Stepwise changes to a nanobody against a Sphingomonadaceae VOC domain-containing protein

Target, the VOC domain-containing protein (possibly a single domain): MATQADAGLSGVNRFIGRQFDQVAFVVDELEAAKERFGRIYGIQSWNTWRNLADGQSHKVYRGTPGDYQFSCAYGYVGDMQVELCQHDGGRSVYKDWLDTRGPGLHHLAFRLDERPEYEAACAAFEQQGAPLAMGGEIEGAGVWAYYDTVEQLGCYTELYWSSPAVLEIFERMKRGEQVEIAR

Starting nanobody binder, numbered sequentially along its chain: QVQLVESGGGSVQAGGSLRLSCAASGSTSSIFEIGWFRQAPGKEREGVAALLPEVLATYYANSVKGRFTVSLDNAKNTVYLQMNSLKPEDTALYYCAAKTLEGYGRTDADAYTYWGQGTQVTVSA

Modelled complex:
Amino acid sequence: MATQADAGLSGVNRFIGRQFDQVAFVVDELEAAKERFGRIYGIQSWNTWRNLADGQSHKVYRGTPGDYQFSCAYGYVGDMQVELCQHDGGRSVYKDWLDTRGPGLHHLAFRLDERPEYEAACAAFEQQGAPLAMGGEIEGAGVWAYYDTVEQLGCYTELYWSSPAVLEIFERMKRGEQVEIAR
Amino acid sequence: QVQLVESGGGSVQAGGSLRLSCAASGSTSSIFEIGWFRQAPGKEREGVAALLPEVLATYYANSVKGRFTVSLDNAKNTVYLQMNSLKPEDTALYYCAAKTLEGYGRTDADAYTYWGQGTQVTVSA
Repeated sequence: MATQADAGLSGVNRFIGRQFDQVAFVVDELEAAKERFGRIYGIQSWNTWRNLADGQSHKVYRGTPGDYQFSCAYGYVGDMQVELCQHDGGRSVYKDWLDTRGPGLHHLAFRLDERPEYEAACAAFEQQGAPLAMGGEIEGAGVWAYYDTVEQLGCYTELYWSSPAVLEIFERMKRGEQVEIAR
Repeated sequence: QVQLVESGGGSVQAGGSLRLSCAASGSTSSIFEIGWFRQAPGKEREGVAALLPEVLATYYANSVKGRFTVSLDNAKNTVYLQMNSLKPEDTALYYCAAKTLEGYGRTDADAYTYWGQGTQVTVSA
């Protein structure tokens, strides 16, 4: 039918917020990208997390158990979180992107306030025809999923939920505070 | 109810060090975050450092980063503020404060539910 692609994603907007919570880029090398984005966008403070697949569970890549490894850097332009993603190993949607398109804008993200809302939004995307491309969970801290909207929108759509602890960290980062993990 | 008791304040010359302690008792499982605030005479109370125990994250104001360190002794329910390279502008009454889960996402003093009585730090030139 002529409306199959449009009908496949019709109605997901009822399950997501009315603002983007993150814009994200896939990059070849994280430290060089931080310098470049910092210079061009005026981002003076970055929080960098490496080996993010360590400690994650329920990892999925395109219908199979995930073996991805990646690192991220987080900065802010006003209230918008800018995420830089570096593929470090295994299979990932970041490497898929780099191999076919080179570095660039990769996904836009919506945070859901509660786990049941997150699960309902995920179900809506799946039922409406956007397959789960990659996802994982850090127990007690957060859960995330990339839905494949590349043909429709030119980028992936991320849904995520973050614990109050992670949201506190994000707010501290947004205000430019130095965030460190104490041992 | 959470009770917070600071100790370790005193007088020191510029360049010196002090270690403040904040001992927590009572319903300590309700603590989401412990923060250190300071208030100099005639100034507003300002946050200087904080610790989020669940994930062992620490935060520092720009004016103290590299000089102050927050740490936790879980066995004693005590948070420490190590203050090095002290300057006269660090002179203030220092408070320990605790935020419950309902205060997450807010970082100003109004987000904190429980407060200690404060301990004076005086740094002479």

All structures and effects below came from computational prediction, and none was confirmed by experiment.

Step 1. For the E54->M/T58->N variant, predicted binding deteriorated. In the binder's CDR2, E54 had grazed target G140 and A165, whereas M54 found no lasting contact. N58 kept the backbone hydrogen bond to target E180. These small differences did not clearly explain the loss, and the starting design remained the parent.

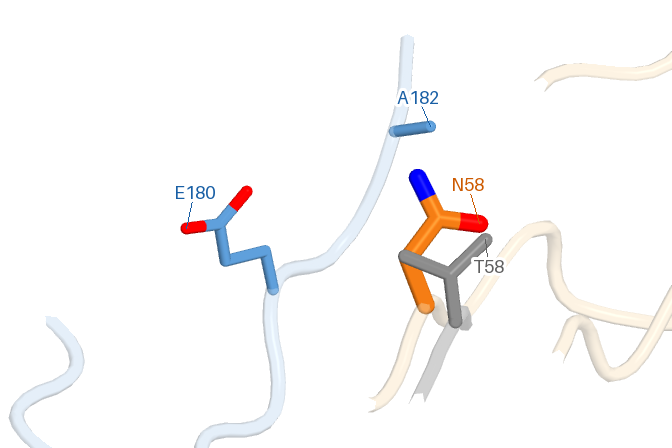
T58->N near target E180 and A182, with the old side chain gray, the new one orange and target residues blue. Here and below, any dashes link polar atoms that lie close in one sampled model; the description keeps to bonds found in a majority of the models.

Step 2. The V55->R/Y59->W form was predicted to grip the target less tightly. In CDR2, R55 traded light contacts with target A165, I169 and I181 for one with A182. Y59 had rested against target I169, R172 and V179, but W59 lay against E177 and hydrogen-bonded to it. Binder Y60 also lost its backbone bond to target Q178. The new polar contact may not have repaid the lost packing, and both changes were dropped.

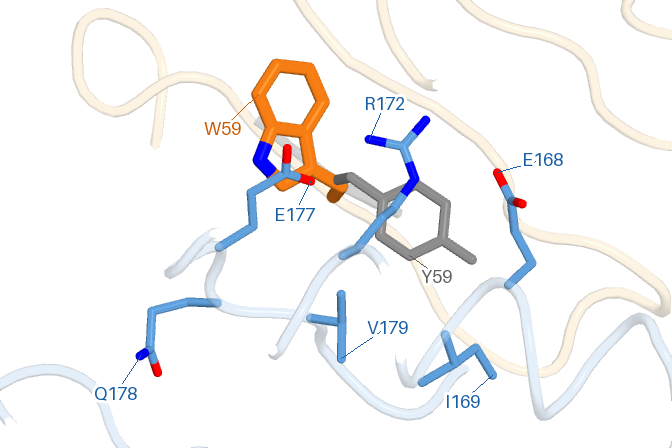
Y59->W with target I169, R172, E177 and V179.

Step 3. Relative to the parent, T58->Y/Y104->M did essentially nothing to predicted binding. Y58 kept the bond to target E180, as suits a main-chain interaction. In CDR3, Y104 had touched target P164 and L167, while M104 held only P164. The parent was retained.

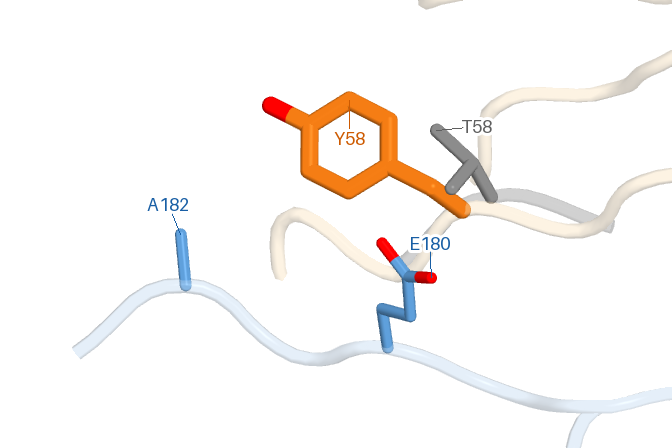
T58->Y beside target E180 and A182.

Step 4. E33->Y/L52->N was flagged for a large predicted affinity loss. The variant could not be placed reliably on the target and was discarded. In the parent, E33 of CDR1 formed a salt bridge with target R172, and L52 of CDR2 leaned on target A165 and E168. Losing either the charge pair or the nonpolar contact could have been responsible.

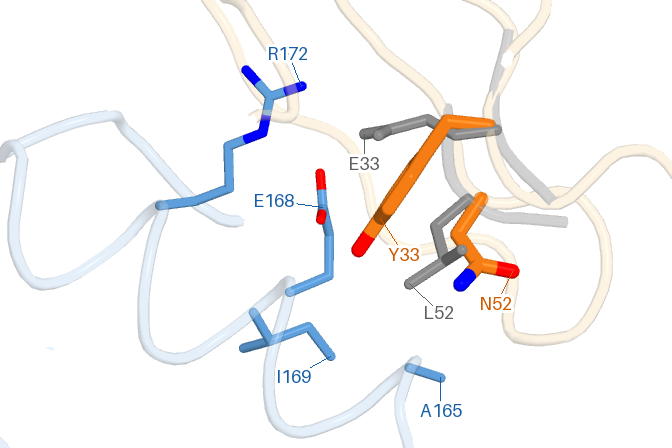
E33->Y/L52->N superimposed on the parent's pose, with target A165, E168, I169 and R172.

Step 5. For L56->P/T107->G, predicted binding persisted about unchanged. P56 in CDR2 preserved both the backbone bond and the packing with target A182. In CDR3, T107 had touched target R172 and R175 and hydrogen-bonded to the latter, whereas G107 only brushed R175. The threonine side chain therefore seemed dispensable, unless the proline compensated. The parent stayed.

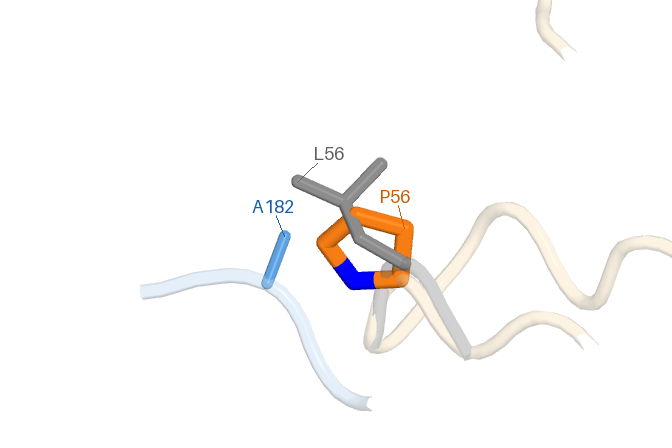
L56->P next to target A182.

Step 6. The F32->L/L52->K form was expected to grip far less tightly. No dependable bound arrangement emerged, and it was set aside. F32 in CDR1 had covered target P164, A165 and E168. Leucine there was smaller but still nonpolar, while K52 put a charge where leucine had met the small, nonpolar target A165. As in step 4, a polar residue at 52 accompanied the collapse, though not as the only change.

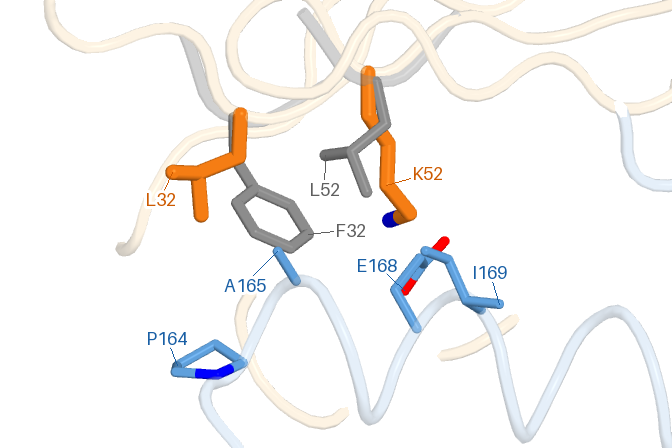
F32->L/L52->K overlaid on the parent's pose, with target P164, A165, E168 and I169.

Step 7. What Y104->L/Y112->F did to predicted binding was improve it. Both changes lay in CDR3. L104 touched target P164 and E168, where tyrosine had touched P164 and L167. F112, lacking the hydroxyl, lost the hydrogen bond to target R172. Elsewhere, binder V55 settled against target A165, while binder Y60 and K65 let go of Q178. Leucine may have fitted the helix surface better, but neither change was tested alone. This variant became the parent.

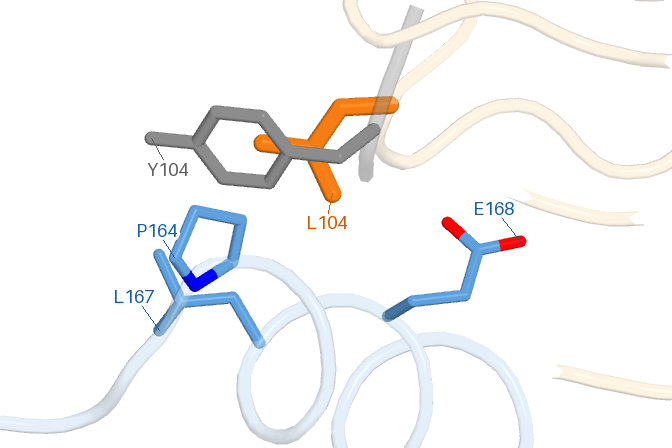
Y104->L with target P164, L167 and E168.

Step 8. F32->L/Y59->L was flagged for a predicted affinity gain. L32 kept target P164 and A165 but gave up E168. L59 retained the tyrosine's contacts with target R172 and V179 and added E177, suggesting that a compact nonpolar side chain suited this site. Because F32->L was tolerated here, L52->K became the likelier cause of the loss in step 6. Both changes were carried forward.

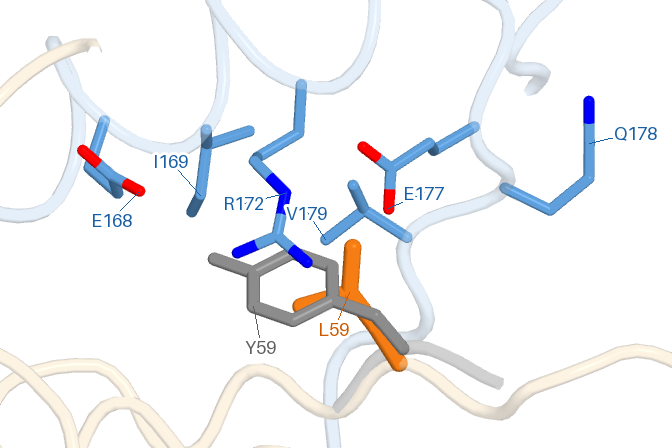
Y59->L with target R172, E177 and V179.

Step 9. For L32->S/E33->W, predicted binding deteriorated sharply. The model found no trustworthy placement, and the parent stood. Serine removed the nonpolar bulk over target P164 and A165, and tryptophan removed the charge that paired with target R172. This echoed step 4 in implicating binder E33, although a second change again confounded the reading.

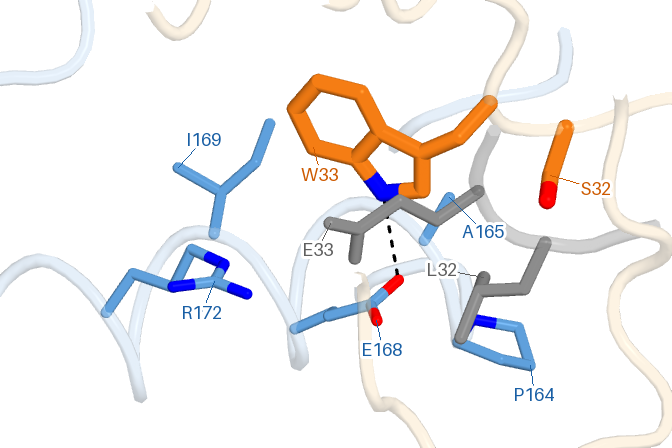
L32->S/E33->W with target P164, A165, E168 and R172.

Step 10. The L52->I/F112->Y form was predicted to grip more tightly. I52 kept the contacts with target A165 and E168, and Y112 restored the hydrogen bond to target R172. Binder E54 also came to rest against target A165. The recovered bond, the different branching of isoleucine, or both may have helped. This became the new parent.

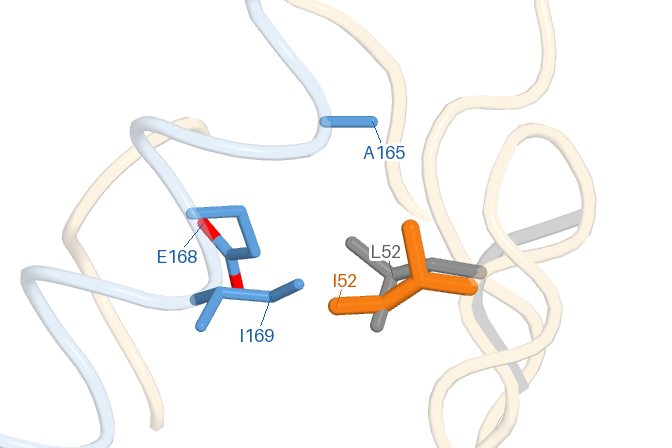
L52->I with target A165, E168 and I169.

Step 11. Relative to the parent, L32->Y/T58->Y greatly reduced predicted binding. L32 had touched target P164, A165 and E168 in this parent, but Y32 held no stable contact, and binder I52 and E54 both left A165. Y58 kept its bond to target E180 and added contact with A182. Since phenylalanine had fitted at 32 and Y58 had been tolerated in step 3, the hydroxyl of Y32 was a plausible cause. Neither change was kept.

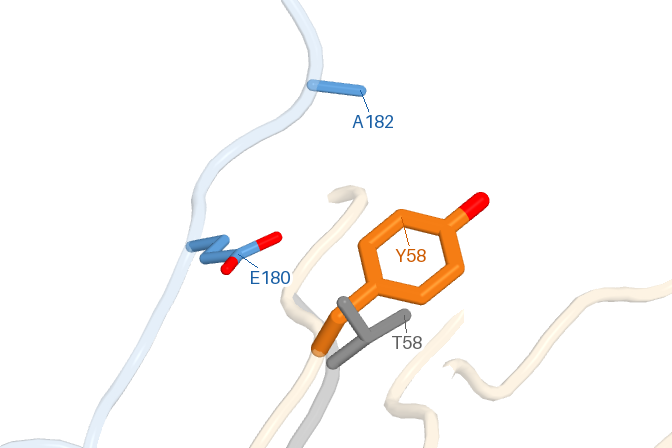
T58->Y near target E180 and A182.

Step 12. K99->I/R106->M was flagged for a large predicted affinity loss. The binding position became uncertain, and the variant was dropped. Both changes removed positive charge from CDR3. K99 had formed a salt bridge with target E168, whereas R106 had only skimmed target E168 and R175, so the lysine seemed the more important loss.

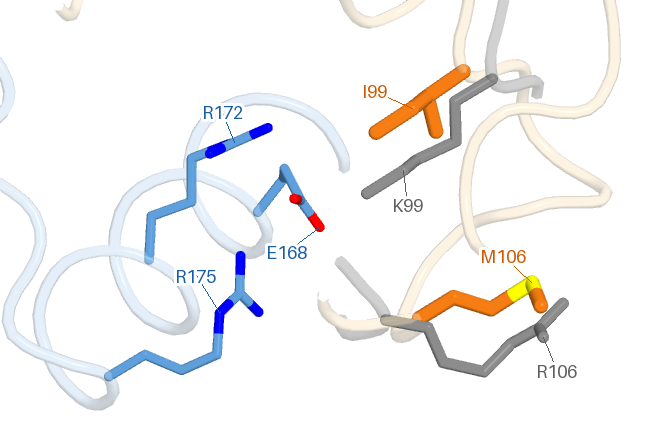
K99->I/R106->M with target E168, R172 and R175.

Step 13. For E54->L/G105->E, predicted binding deteriorated greatly. L54 touched target G140 and A141 instead of A165. In CDR3, the backbone of G105 had hydrogen-bonded to target E168 and R175, and E105 lost that hold. Binder L32 and I52 also shed contacts with the target helix. An acidic side chain near target E168 may have caused crowding or repulsion, though the change at 54 could have contributed. The parent was retained.

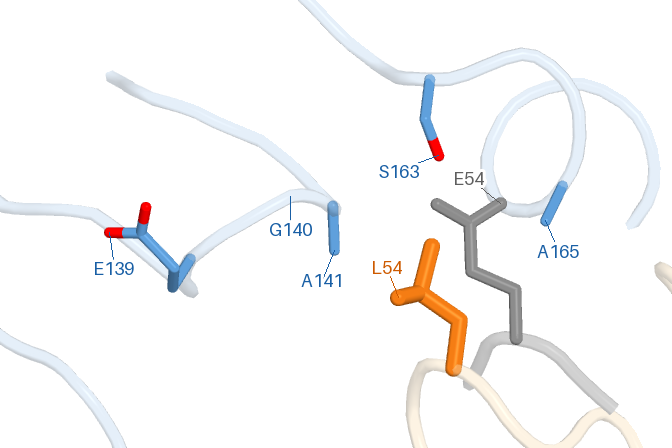
E54->L with target G140, A141 and A165.

Step 14. The T58->Y/L104->S form was expected to grip less tightly. Y58 again preserved the bond to target E180. L104 had lain against target P164 and L167 in this parent, whereas S104 merely grazed E168. Serine was probably too small and polar to cover that patch, as tyrosine, methionine and leucine had at least partly done. The variant was not adopted.

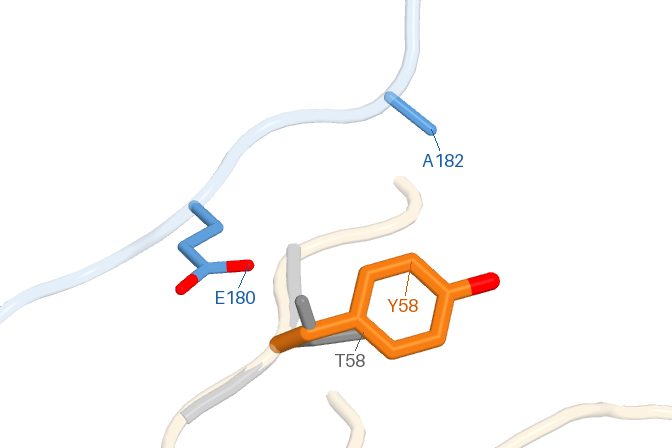
T58->Y with target E180 and A182.

Step 15. What E54->D/R106->E did to predicted binding was essentially nothing. The shorter D54 made lighter contact with target A165, and E106 only brushed target R175. Tolerance of a charge reversal at 106 supported K99 as the main loss in step 12. The parent stayed.

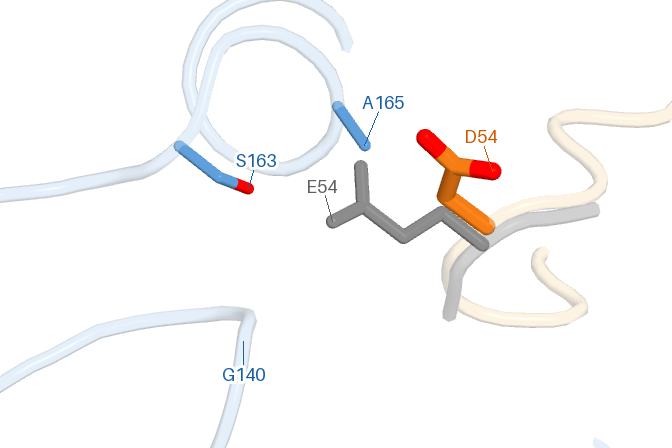
E54->D with target G140, S163 and A165.

The best design came from step 10 and was predicted to bind far better than the start, with a confidently modelled interface. It carried F32->L/L52->I/Y59->L/Y104->L, with position 112 returned to tyrosine.

Final sequence: QVQLVESGGGSVQAGGSLRLSCAASGSTSSILEIGWFRQAPGKEREGVAALIPEVLATLYANSVKGRFTVSLDNAKNTVYLQMNSLKPEDTALYYCAAKTLEGLGRTDADAYTYWGQGTQVTVSA

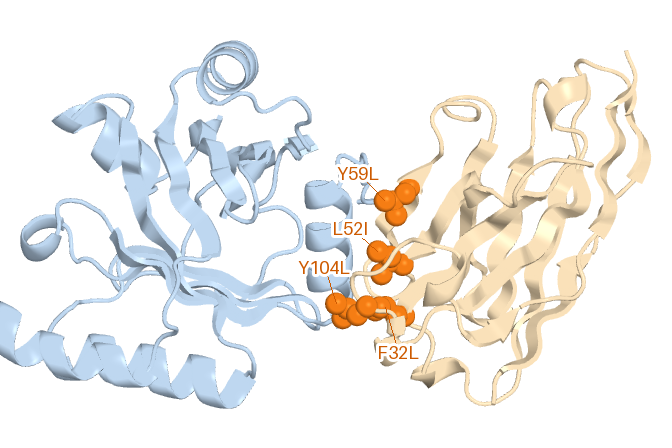
The whole final complex, with the target pale blue, the binder pale orange and side chains differing from the start as orange spheres.

The predictions favored a binder that covered the target helix from P164 to R175 with medium-sized nonpolar side chains. Binder L32 and I52 sat over target A165 and E168, L101 and L104 over P164, and L59 over R172 and the following loop at E177 and V179. Among the polar contacts, the predictions favored keeping binder E33 opposite target R172, K99 opposite E168, and glycine at 105 for its backbone bonds. The best design also had Y112 hydrogen-bonded to target R172. Binder positions 56 and 58 held target A182 and E180 through the main chain and, like 106 and 107, appeared more tolerant of substitution.

The predictions disfavored variants with polar residues at binder 52, serine or tyrosine at 32, serine at 104, tryptophan at 59 or glutamate at 105, and those lacking the charge at 33 or 99. Variants with a nonpolar residue at 54 also fared worse. Every change was made as part of a pair, so these preferences for single positions remained inferences.